# Mutations in a minibinder against a BON domain-containing protein

The target is a bacterial BON domain-containing protein.

Target sequence: MSVYEIRVKGHLDPRWSAWFGGLAVTNEANGETFLTGEVVDQAALFGLLSKVYDLQLTLLSVRSVETDSPTERGSKGQTEGVSSHG

Starting binder sequence: SRAEKKLMARIHRRDFNRKIAFMKRILQIMIDNGLSERLVRIYAHEIKLEKRKKREVVREVLN

Predicted starting complex, target first:
């Protein structure tokens, strides 16, 4: 289970949060939106990305914010507190 | 009719091609954003499966 950030072009009505499995919808002043939240596995992630396609949205980025172990990225085990570096 | 089957096949091809193109963009974004190679490989396999599904659906419509 990992936390993901999915950024799309344009703004979304916040009610679409339910469509995206409860991911938080944050509309930004620059006209972009990011969807954030926990995603249980890769199949769930791919389903969310398919839903971005279903709405004909332009996908700008996908980032994993929190992985089970950040050591794979070479976060270099300085701080095990996964919430800090952002 | 045969013309209707051909039209439906073209619609299905278009829909699959759009989805596959989108999936390929996702794959590139995953690579560019540094997501794990495991995720990239699994998603690349999903694209291959989608291409196979396209062939099967189109074949069934023309049958």

All structures and binding effects here are predicted by computation, not measured in a laboratory.

## Step 1: N33L

Q: How does N33L alter the way the binder recognises the target?

A: Predicted recognition worsens sharply. Binder N33 touches target V62 and hydrogen-bonds to its backbone. Leucine's side chain cannot form that bond, which may explain why the variant cannot be placed reliably.

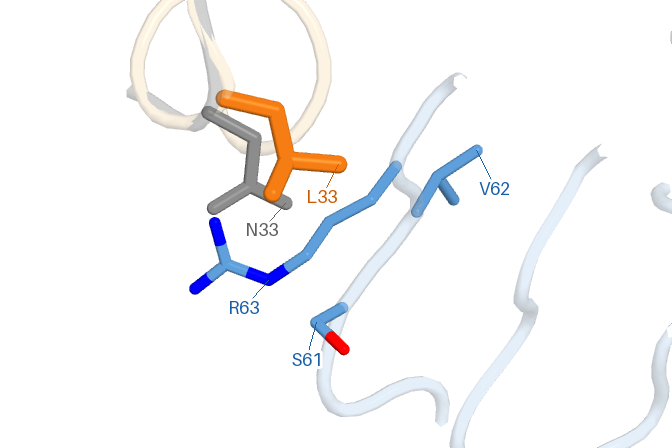
N33L laid onto the earlier pose, with the old side chain gray, the new one orange, and target S61, V62 and R63 blue. These views use one predicted model apiece and draw its polar contacts as dashes; a bond that most other predictions lack is treated as absent in the text.

## Step 2: F22M

Q: Is binding to the target enhanced by F22M?

A: No, predicted binding is greatly diminished. Binder F22 rests against target V52 and Y53, whereas methionine leaves the binding position uncertain. A flexible chain probably substitutes poorly for the flat aromatic ring.

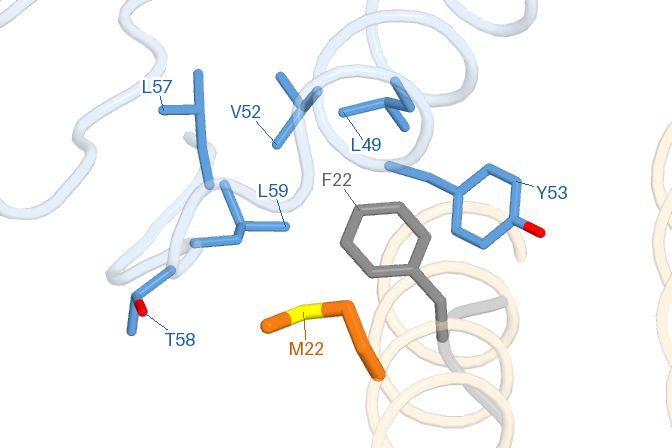
F22M, with target residues including L49, V52 and Y53.

## Step 3: L35I

Q: What happens to binding in the L35I variant?

A: It likely drops steeply. L35, in the binder's loop, contacts target V62, and no dependable arrangement emerges with isoleucine. Both are hydrophobic and equal in size, so shape appears to matter.

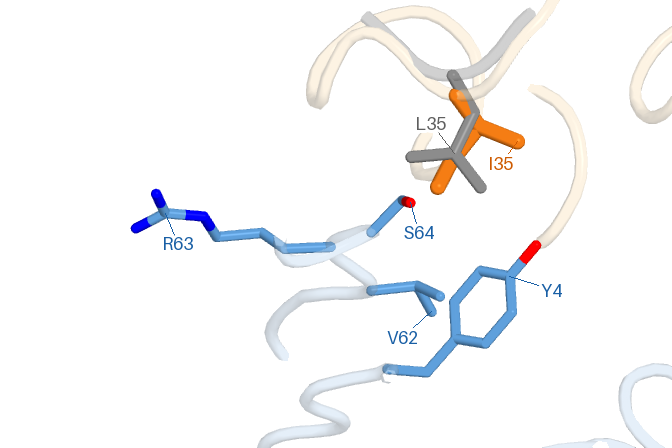
L35I, with target Y4, V62, R63 and S64.

## Step 4: I42N

Q: How does I42N alter recognition of the target?

A: Predicted recognition improves greatly, and this variant becomes the parent sequence. On the binder's second helix, asparagine keeps isoleucine's contacts with target Q42 and F46 and adds a hydrogen bond to that glutamine. Pairing the two amides plausibly supplies the gain.

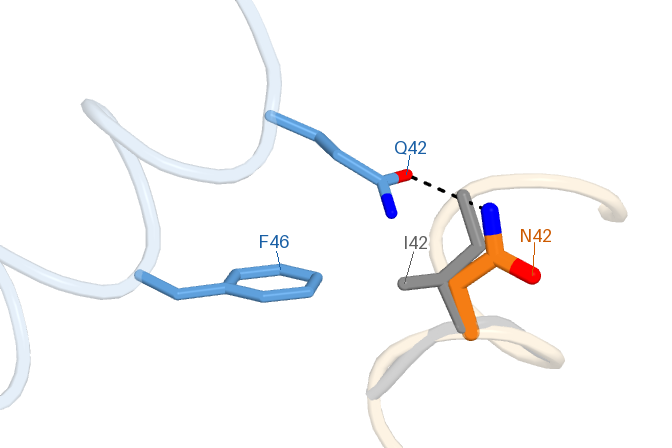
I42N, with the old binder laid onto the new pose beside target Q42 and F46.

## Step 5: L35M

Q: Does L35M enhance binding?

A: No, modelled binding is much diminished. Leucine meets target V62, but the methionine variant has no trustworthy placement. Together with L35I, this suggests that hydrophobicity alone is not enough at this loop position.

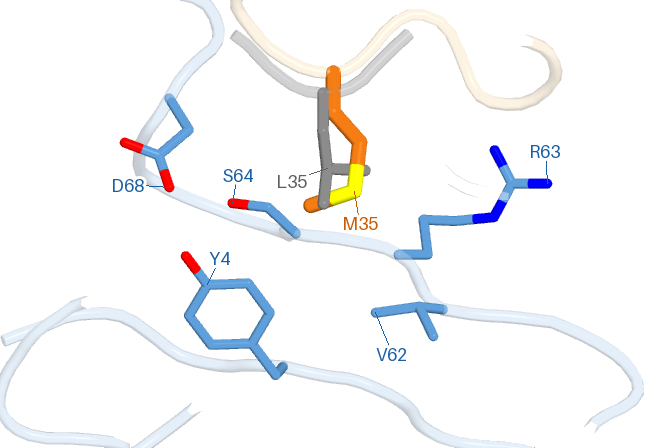
L35M, with target residues including V62, R63 and S64.

## Step 6: K19Y

Q: What happens to binding with K19Y?

A: It likely stays put, so the parent sequence keeps lysine. On the binder's first helix, tyrosine preserves the contact with target Y53 and adds a hydrogen bond to target S50, while binder N33 gains contact with target S61. These additions bring no clear benefit.

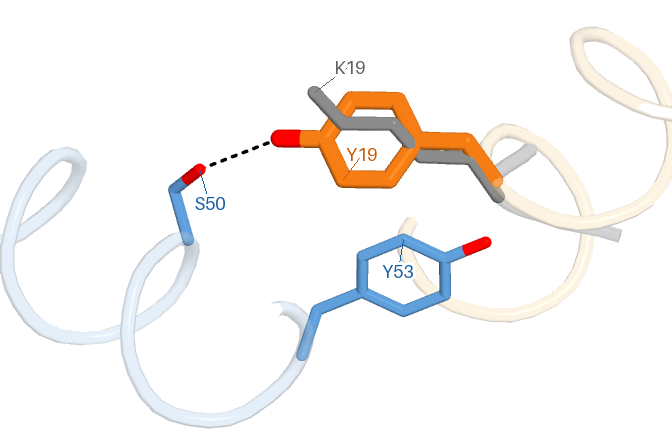
K19Y, with target S50 and Y53.

## Step 7: N42E

Q: How does N42E affect recognition?

A: Recognition is predicted to worsen. Glutamate still lies against target Q42 and F46 but loses asparagine's hydrogen bond to the glutamine. Isoleucine lacks it too, supporting the inference that this bond sets asparagine apart.

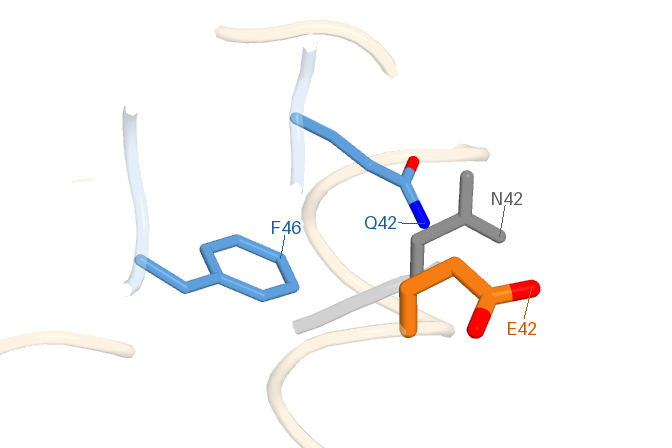
N42E, with target Q42 and F46.

## Step 8: K19V

Q: Is binding enhanced in the K19V variant?

A: No, it is predicted to diminish. Both residues contact target Y53, so the contacts do not explain the drop. Valine may simply lack the reach that lysine and tyrosine share.

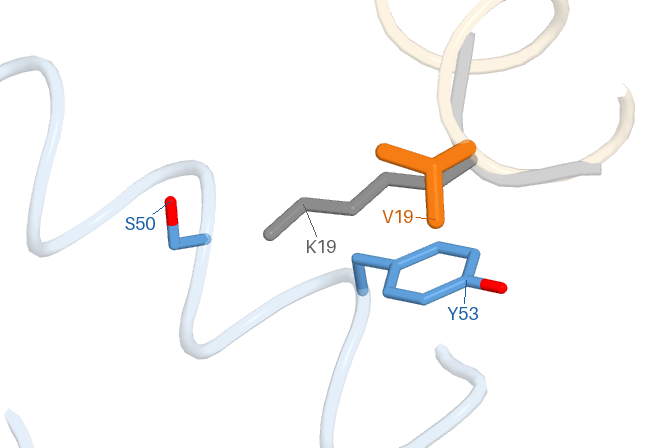
K19V, with target S50 and Y53.

## Step 9: V40I

Q: What happens to binding in the V40I variant?

A: It likely holds level, and the mutation is not kept. Neither residue at this position on the binder's second helix consistently touches the target, so the extra carbon probably has little to act on.

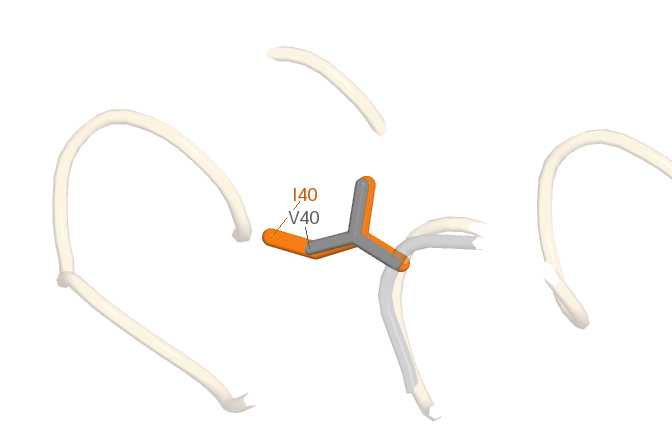
V40I, with no target residue close enough to draw.

## Step 10: D15E

Q: How does D15E alter recognition?

A: Predicted recognition is essentially unchanged, and aspartate stays. Both acidic side chains only graze target Y53 from the binder's first helix, which suggests a peripheral position.

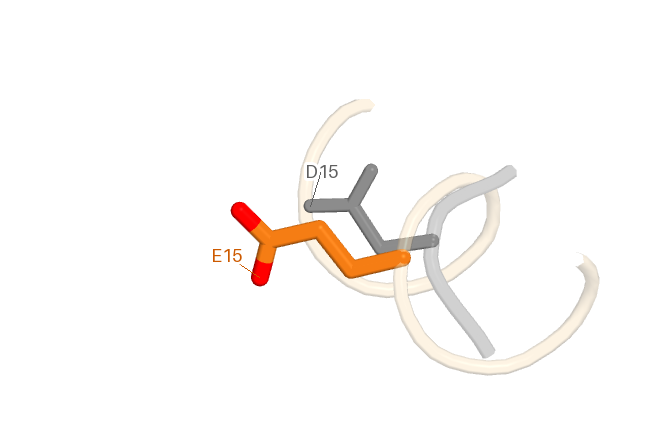
D15E, with no target residue near enough to show.

## Step 11: N33L

Q: Is binding enhanced by N33L now that the parent sequence carries I42N?

A: No, predicted binding is again greatly diminished. Binder N33 contacts target V62 and R63 and hydrogen-bonds to the V62 backbone, while leucine leaves the complex poorly defined. The gain from I42N apparently cannot offset losing that bond.

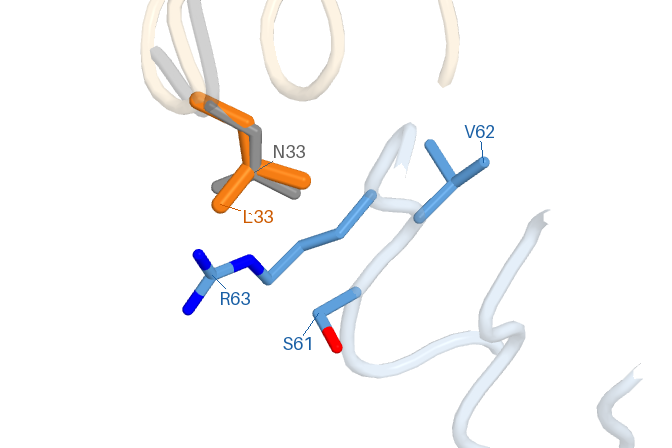
N33L laid onto the earlier pose, with target S61, V62 and R63.

## Step 12: I26T

Q: What happens to binding with I26T?

A: It likely rises substantially, and the parent sequence now carries I26T+I42N. On the binder's first helix, threonine retains isoleucine's contacts with target L49 and L59, and binder F22 now reaches L49 too. The smaller side chain may let the neighbouring ring settle closer to this hydrophobic patch.

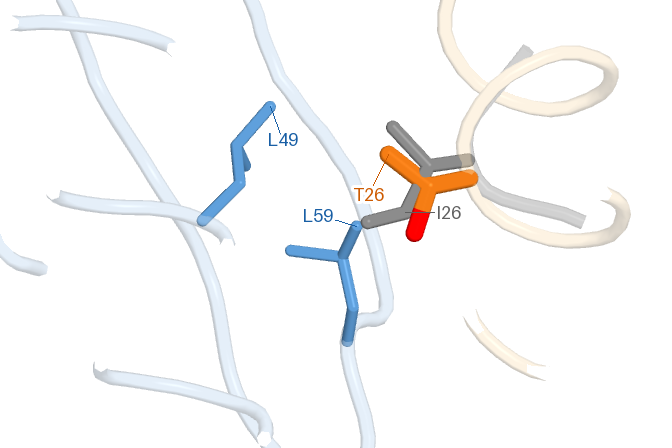
I26T, with target L49 and L59.

## Step 13: L39V

Q: How does L39V change recognition?

A: Modelled recognition is about the same, so leucine remains. On the binder's second helix, valine keeps contact with target Q42 and F46 but loses target L45. Binder M30 newly meets target F46, perhaps compensating.

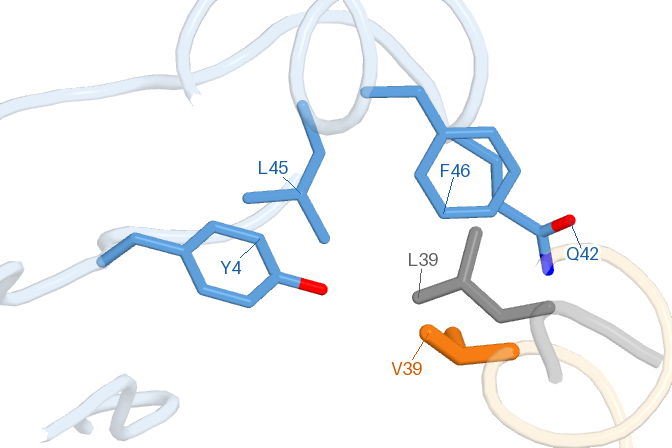
L39V, with target Y4, Q42, L45 and F46.

## Step 14: R18M

Q: Does R18M enhance binding?

A: No, predicted binding is essentially unaltered, and arginine stays. Either residue on the binder's first helix only brushes target Y53, so the positive charge seems to contribute little.

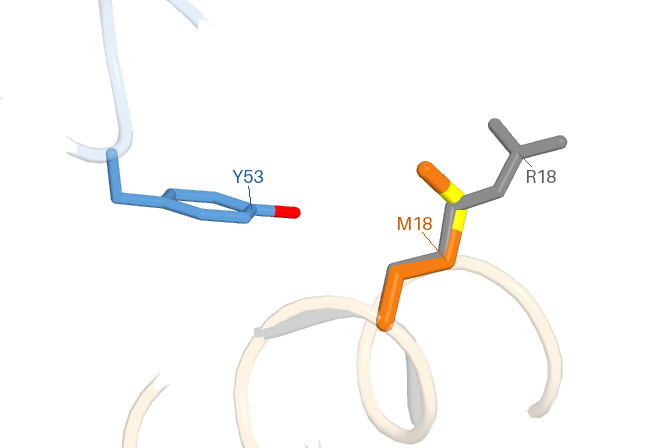
R18M, with target Y53.

## Step 15: I29W

Q: What happens to binding in the I29W variant?

A: It likely falls sharply. I29, on the binder's first helix, lies against target L59, L60 and S61. Tryptophan loses the S61 contact, and binder N33 loses both its backbone hydrogen bond to target V62 and its contacts with V62 and R63. The bulky ring probably pries this end of the helix from the target strand.

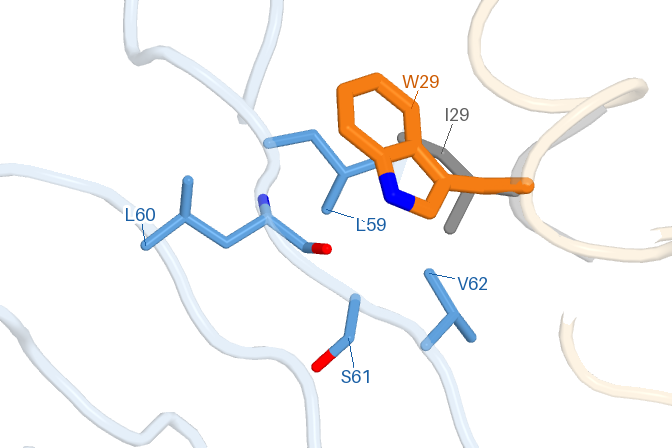
I29W, with target L59, L60, S61 and V62.

## Step 16: R18W

Q: How does R18W alter recognition?

A: Computed recognition hardly changes, and the parent sequence stands. Despite its large ring, tryptophan makes only marginal contact with target Y53, just as arginine does.

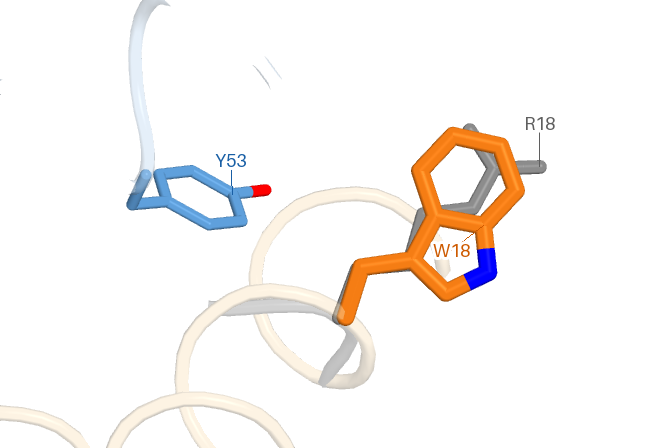
R18W, with target Y53.

## Step 17: R18F

Q: Is binding enhanced by R18F?

A: No, it is expected to be essentially unaltered, and arginine is retained. Phenylalanine skims target Y53 like arginine, methionine and tryptophan, suggesting that binder position 18 is too far out to matter much.

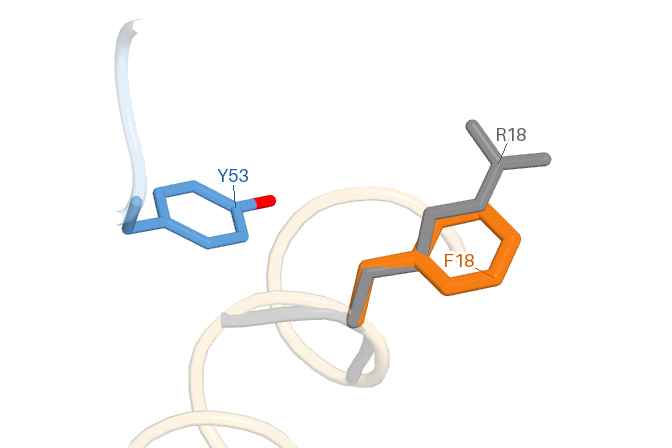
R18F, with target Y53.

## The resulting design: I26T+I42N

The best design carries I26T+I42N and is predicted to bind far better than the start, with a confidently modelled interface.

Final binder sequence: SRAEKKLMARIHRRDFNRKIAFMKRTLQIMIDNGLSERLVRNYAHEIKLEKRKKREVVREVLN

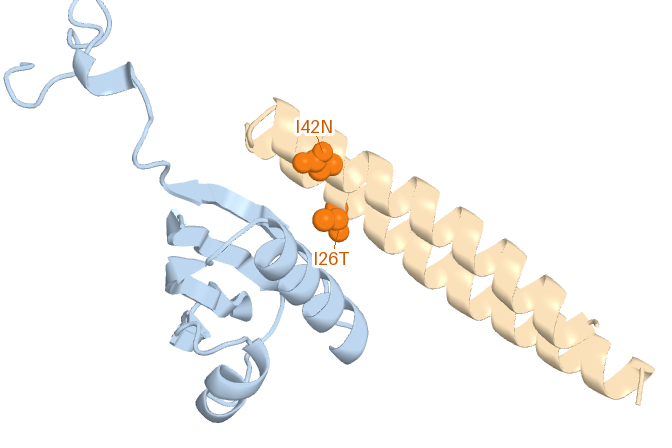
The whole final complex, with the target pale blue, the binder pale orange, and the I26T+I42N side chains as orange spheres.

## What this target wants from a binder

The predictions favor a close fit over target L49, V52, Y53 and L59. On the binder's first helix, that means aromatic F22, small T26 and medium-sized I29. Binder position 19 does better with a long side chain: in the final model, lysine contacts target Y53 and hydrogen-bonds to target S50.

They also favor two neutral amides, with binder N33 hydrogen-bonding to the target's V62 backbone and binder N42 to target Q42. The binder's loop prefers L35 against target V62 and R63, while binder L39, Y43 and E46 gather around target F46. Valine is tolerated at 39, and positions 43 and 46 are untested.

The predictions argue against methionine at binder position 22, tryptophan at 29, leucine at 33, and isoleucine or methionine at 35, and less strongly against valine at 19 and glutamate at 42. The mutations tried at binder positions 15, 18 and 40, which have little or no target contact, leave predicted binding about the same.